Scientist: The target is a DUF305 domain-containing protein, with this sequence: MAGVMSSDPDVAFAKGMIAHHQGAIKMSETQLKFGKDPEMRKLAEEIIKAQQPEIDQMQEWLNNHQKH

The starting minibinder is: MSLRDLSILEALEAFLLGMAAVPEEDFDEGYAAAERSFDELARAARTDQDRRSVREARRYLRRHAPEMKRRPEEGGRRAFRFLLELRRRRAA

Colleague: Every structure and binding effect we discuss is computed, and none is measured.

Scientist: Should I expect asparagine in place of the binder's Glu10, with lysine in place of Phe15, to boost binding?

Colleague: No, expect a decline. The first helix loses a negative charge and trades an aromatic ring for a positive one. Neither design has a reliable position on the target, so contacts can't explain the result.

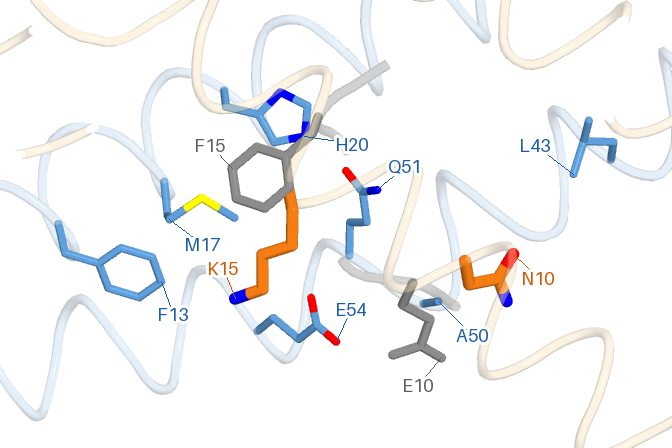
Asparagine at binder position 10 and lysine at 15, with old side chains gray, new ones orange, and target residues including Met17, His20 and Glu54 blue. Throughout, dashed lines are the polar contacts of just the one model drawn; only those that persist from model to model count as bonds in the text.

Scientist: Would valine in place of Ala14, with phenylalanine in place of Leu83, be a gain or a loss for the binder?

Colleague: A predicted loss. Both add nonpolar bulk, in the first and fourth helices, but without a dependable pose I can't blame either. The starting design remains the parent, the best so far, on which the next step builds.

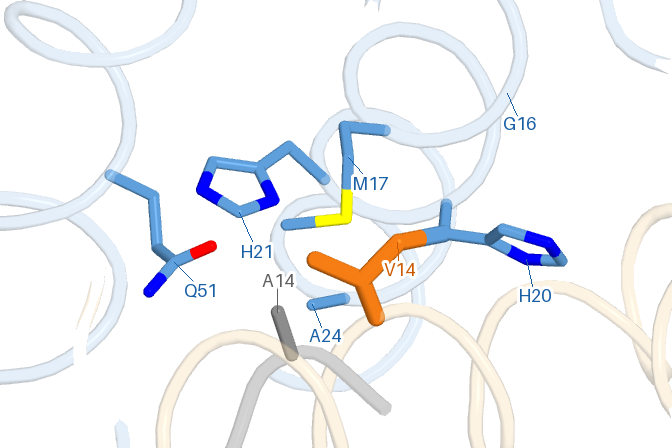
Valine at binder position 14, with target residues including His20, His21 and Ala24.

Scientist: Tell me whether glutamate in place of Leu3, alanine in place of Gly18 and phenylalanine in place of Leu61 affect how the binder binds.

Colleague: They seem to: predicted binding weakens. They span the opening loop and the first and third helices, and their effects can't be separated here.

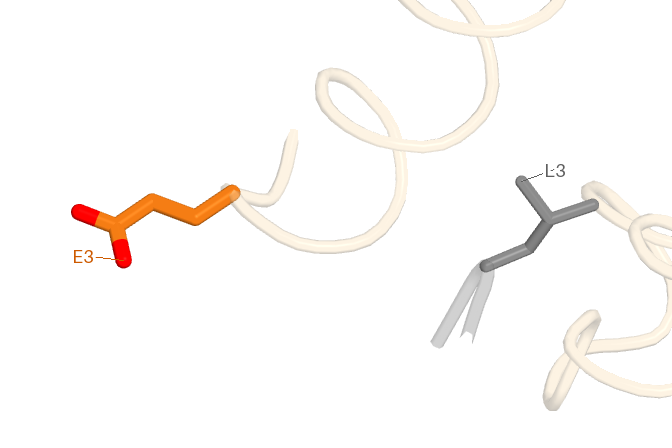
Glutamate at binder position 3, with the parent overlaid on the new pose and no target residue near enough to draw.

Scientist: Tyrosine in place of the binder's Glu10, with threonine in place of Ala14, would impair recognition. True?

Colleague: True, modelled recognition is impaired. Both side chains grow, about a turn apart on the first helix, but what they face remains uncertain.

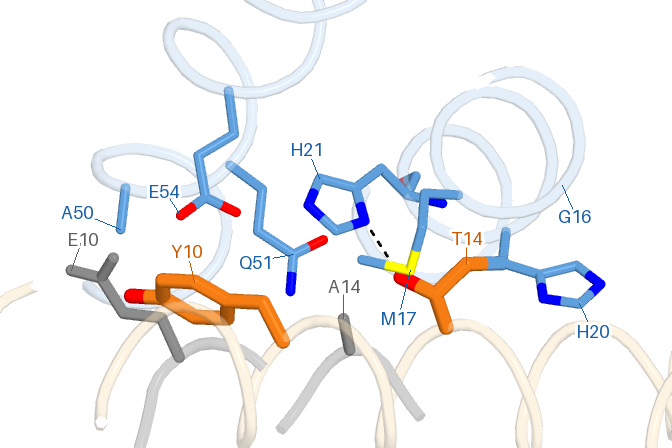
Tyrosine at binder position 10 and threonine at 14, with target residues including His20, His21 and Gln51.

Scientist: Should I expect a boost from lysine in place of the binder's Met1, asparagine in place of Asp5 and tryptophan in place of Leu17?

Colleague: No, expect weaker binding. The opening loop becomes more positive and the first helix gains a large ring, yet no convincing complex emerges.

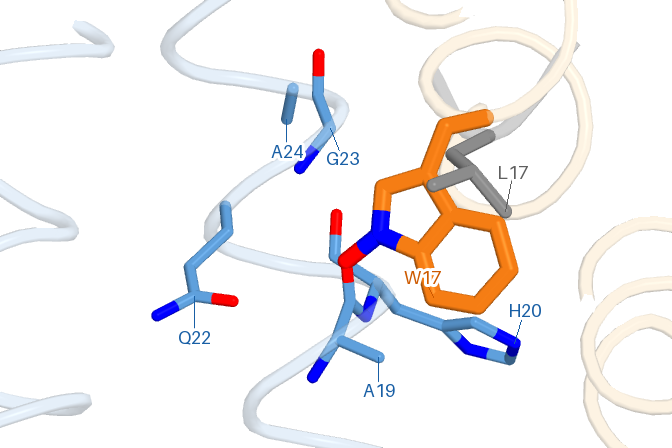
Tryptophan at binder position 17, with the parent overlaid and target residues including His20, Gly23 and Ala24.

Scientist: Would leucine alone in place of the binder's Asp5 be a gain or a loss?

Colleague: A computed loss. This loop position goes from acidic to nonpolar, and there are no trustworthy contacts to say why that hurts.

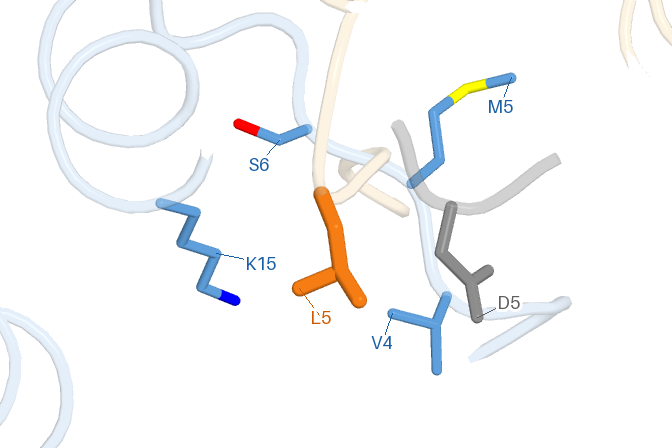
Leucine at binder position 5, with the parent overlaid and target Val4, Met5, Ser6 and Lys15.

Scientist: Tell me whether glutamine in place of the binder's Leu17, with tyrosine in place of Leu84, affects binding.

Colleague: It seems to: binding is predicted to weaken. The first and fourth helices each trade a leucine for something more polar. Lost hydrophobic packing is conceivable, but the pose is too doubtful to tell.

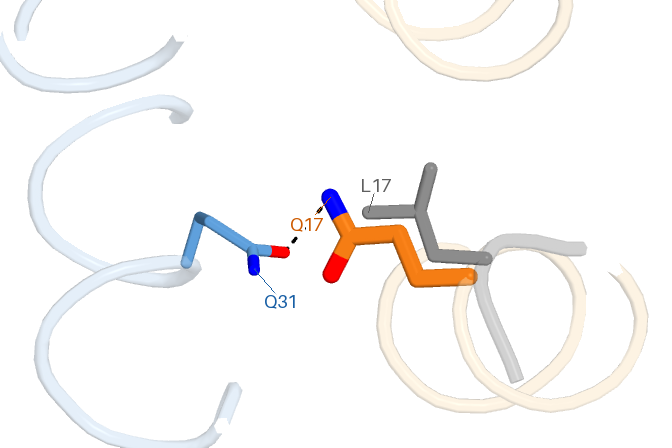
Glutamine at binder position 17, with the parent overlaid and target Gln31.

Scientist: Alanine in place of the binder's Gly18, by itself, would impair recognition. True?

Colleague: True, as predicted here. Alanine usually stabilizes a helix better than glycine, but that doesn't ensure a better interface. The binder's placement stays unresolved, and the starting design is still the parent.

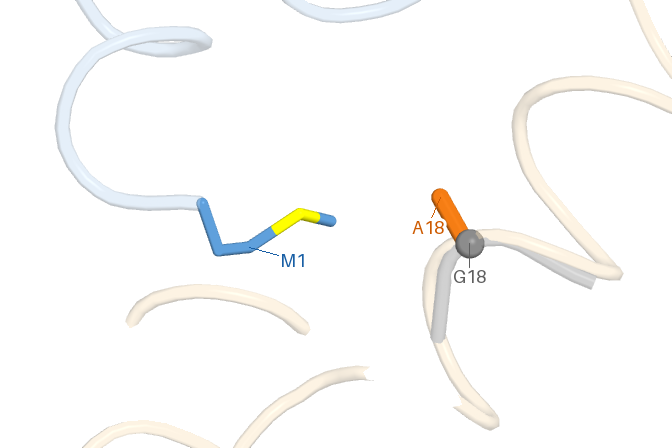
Alanine at binder position 18, with the parent overlaid and target Met1.

Scientist: Should I expect methionine in place of the binder's Pro72, with tyrosine in place of Phe80, to strengthen binding?

Colleague: No, expect it to fall. The fourth helix loses a rigid proline and gains a hydroxyl on an aromatic ring. With no settled pose, the cause is open.

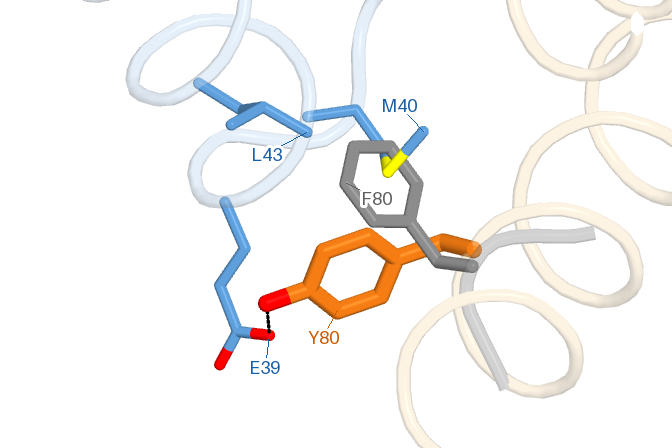
Tyrosine at binder position 80, with the parent overlaid and target Glu39, Met40 and Leu43.

Scientist: Would threonine in place of the binder's Glu10, with phenylalanine in place of Glu40, be a gain or a loss?

Colleague: A predicted gain, and this becomes the parent. The binder now takes a well-defined position. Its Thr10 rests against target Gln51 and Glu54, with a backbone hydrogen bond to Gln51, while its Phe40, in the second helix, meets target Phe13.

Scientist: Is removing negative charge the explanation?

Colleague: Perhaps partly, since target Glu54 would repel a glutamate. But asparagine and tyrosine also remove the charge at position 10, in steps that fare worse. Threonine's compact shape, the new aromatic contact, or both may matter; neither substitution is isolated.

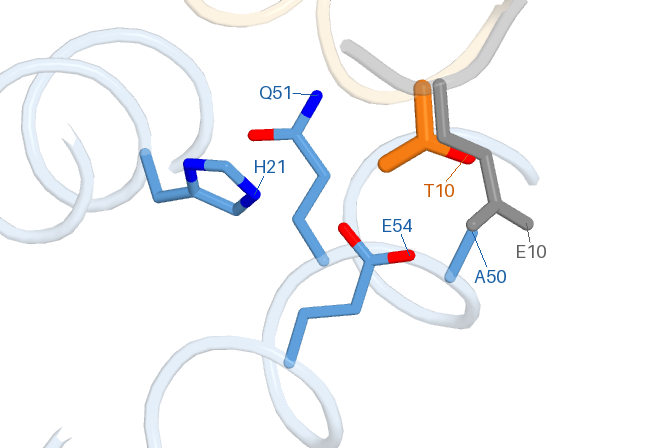
Threonine at binder position 10, with target His21, Ala50, Gln51 and Glu54.

Scientist: Tell me whether phenylalanine in place of the binder's Leu84, with tyrosine in place of Arg87, affects binding.

Colleague: It seems to: modelled binding weakens. In the parent's fourth helix, Leu84 touches target Glu39, and Arg87 lies against target Leu43 and forms a salt bridge with Glu46. The variant has no reliable pose. Tyrosine can't supply that charge pairing, which may contribute, so the parent stays.

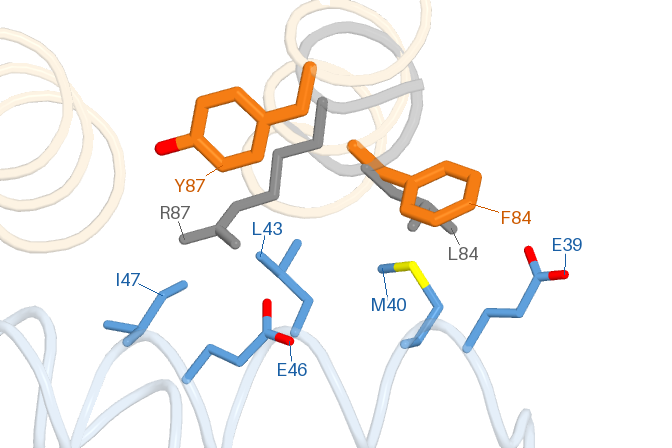
Phenylalanine at binder position 84 and tyrosine at 87, with target residues including Glu39, Leu43 and Glu46.

Scientist: Isoleucine in place of the binder's Phe15 would impair recognition. True?

Colleague: Not true; predicted recognition improves greatly, and this is the new parent. Either side chain contacts target Met17 and His20 from the first helix, and binder Leu41 now reaches target Phe13. This lone substitution earns the credit, though its unchanged partners don't explain so large an effect. A smaller, branched hydrophobic group may let the helices seat better, whereas the earlier lysine would bring a charge into that patch.

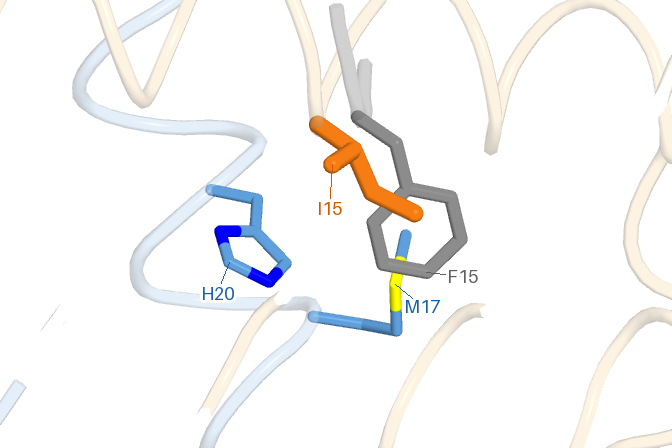
Isoleucine at binder position 15, with target Met17 and His20.

Scientist: Should I expect a boost from threonine in place of the binder's Ala20, glutamine in place of Ala21 and serine in place of Ala34?

Colleague: Yes, a boost is predicted, and all three carry forward. In the first helix, Gln21 keeps alanine's contacts with target Gly23 and Met27 and adds Lys26, while Thr20 only grazes Met27, which Ala20 packs against. Position 34, in the second helix, skims target His20 either way.

Elsewhere, binder Thr10 gains target Ala50 and binder Leu17 gains target Met27, though binder Leu41 eases away from target Phe13. Glutamine's longer reach may help, but the gain belongs to the set.

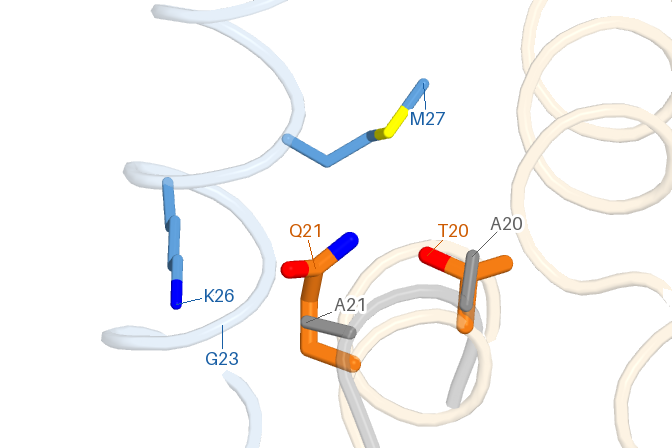
Glutamine at binder position 21 and threonine at 20, with target Gly23, Lys26 and Met27.

Scientist: Would leucine in place of the binder's Ala14, methionine in place of Leu41 and tyrosine in place of Phe80 be a gain or a loss?

Colleague: A large predicted loss, and the pose becomes uncertain. The parent's Ala14 sits against target His20 and His21, and its Phe80 nestles among target Met27, Ser28, Gln31, Met40, Leu43 and Ala44. Its Leu41 hardly reaches target Phe13.

Leucine may crowd the histidines, and tyrosine's hydroxyl may be costly to bury in a largely nonpolar pocket. Both ideas fit the earlier declines with valine or threonine at 14 and tyrosine at 80, though none of these substitutions appears alone.

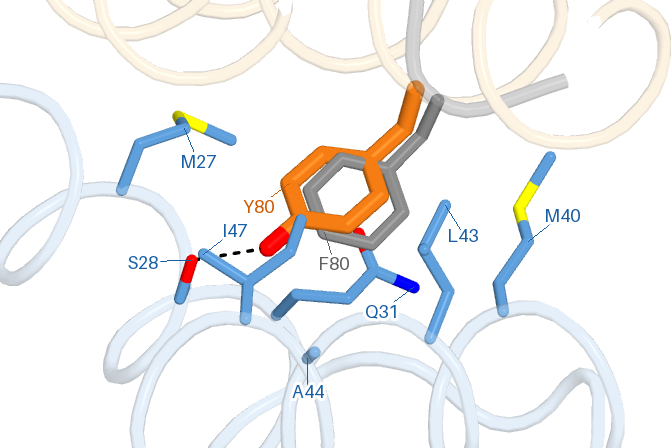
Tyrosine at binder position 80, with target residues including Met27, Gln31, Met40 and Leu43.

Scientist: Tell me whether asparagine in place of the binder's Leu6, threonine in place of Met19 and phenylalanine in place of Leu83 affect binding.

Colleague: They seem to: computed binding weakens sharply, leaving no dependable pose. In the parent, the loop residue Leu6 lies against target Phe13, Glu54 and Met58. Binder Met19 meets target His20, and binder Leu83 just brushes target Leu43. Polar asparagine probably suits Phe13 and Met58 poorly, but the other substitutions may share the blame.

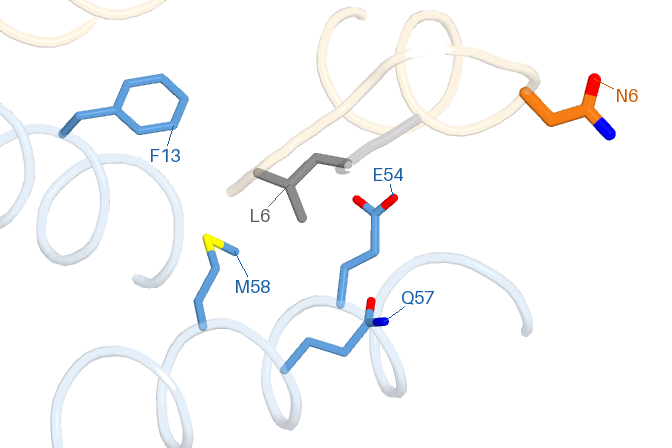
Asparagine at binder position 6, overlaid on the parent's pose, with target Phe13, Glu54, Gln57 and Met58.

Scientist: Phenylalanine in place of the binder's Leu6, with isoleucine in place of Gly30, would impair recognition. True?

Colleague: True, predicted recognition suffers badly. Phe6 keeps target Phe13 and Glu54 but loses Met58. Ile30, in the second helix, touches target Met1, where glycine has no steady partner, and binder Leu41 regains target Phe13. Meanwhile binder Thr10 loses target Ala50, and binder Glu13 and Leu17 lose target Ile47. I infer that added bulk at either site shifts the first helix. The parent stays.

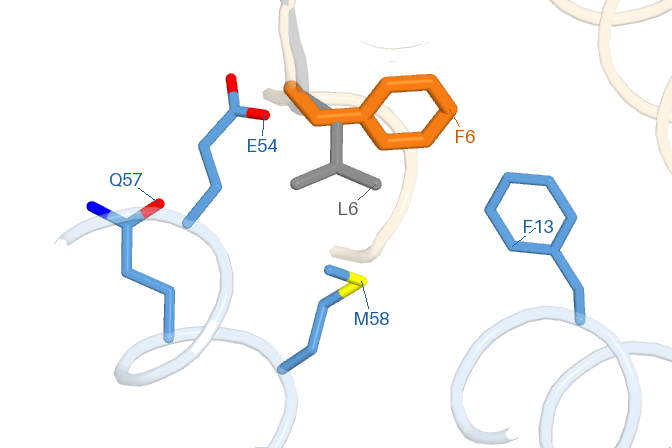
Phenylalanine at binder position 6, with target Phe13, Glu54, Gln57 and Met58.

Scientist: Should I expect a boost from glutamate in place of the binder's Thr10, alanine in place of Gln21 and aspartate in place of Phe40?

Colleague: No, expect a steep decline. Glu10 keeps the backbone hydrogen bond to target Gln51 but loses its packing there, and brings negative charge close to target Glu54. Ala21 retains only target Gly23, and Asp40 offers target Phe13 a carboxylate instead of a ring. Binder Ser7 also loses its backbone hydrogen bond to target Glu54, and binder Leu17 leaves target Met27 and Ile47. Repulsion and poorer packing plausibly combine.

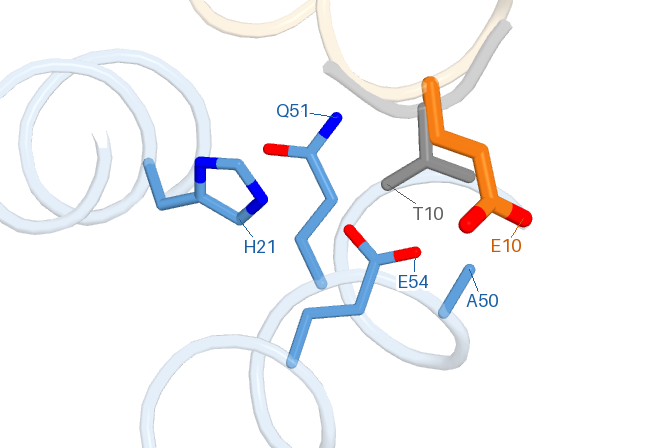
Glutamate at binder position 10, with target His21, Ala50, Gln51 and Glu54.

Scientist: Which design ranks best overall?

Colleague: The parent of that step, with Thr10, Ile15, Thr20, Gln21, Ser34 and Phe40. It is predicted to bind far better than the start, and its sequence is: MSLRDLSILTALEAILLGMTQVPEEDFDEGYAASERSFDFLARAARTDQDRRSVREARRYLRRHAPEMKRRPEEGGRRAFRFLLELRRRRAA

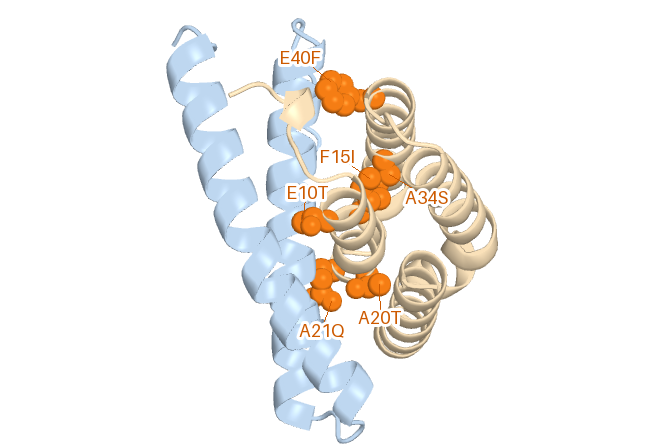
The whole final complex, with the target pale blue, the binder pale orange and side chains that differ from the start as orange spheres.

Scientist: So what does this target want from a binder?

Colleague: The predictions favor closely fitted, mostly nonpolar packing along its helices. On the binder, that means leucine at 6 and phenylalanine at 40 against target Phe13, with binder Leu3 covering the same patch and target Trp61. Along the first helix, they favor compact, uncharged threonine at 10, small alanine at 14, branched isoleucine at 15, leucine at 17 against target Met27 and Ile47, and glutamine at 21 reaching target Lys26. In the fourth helix, Phe80 fills the pocket around target Met40, while binder Arg87 and Arg88 pair with target Glu46 and Glu39, respectively.

They disfavor acidic side chains facing target Glu54 or Phe13, extra bulk at binder position 14, a polar or aromatic replacement at 6, and a hydroxyl at 80. Isoleucine at 15 has the clearest support; the other preferences are inferred from grouped substitutions and modelled contacts.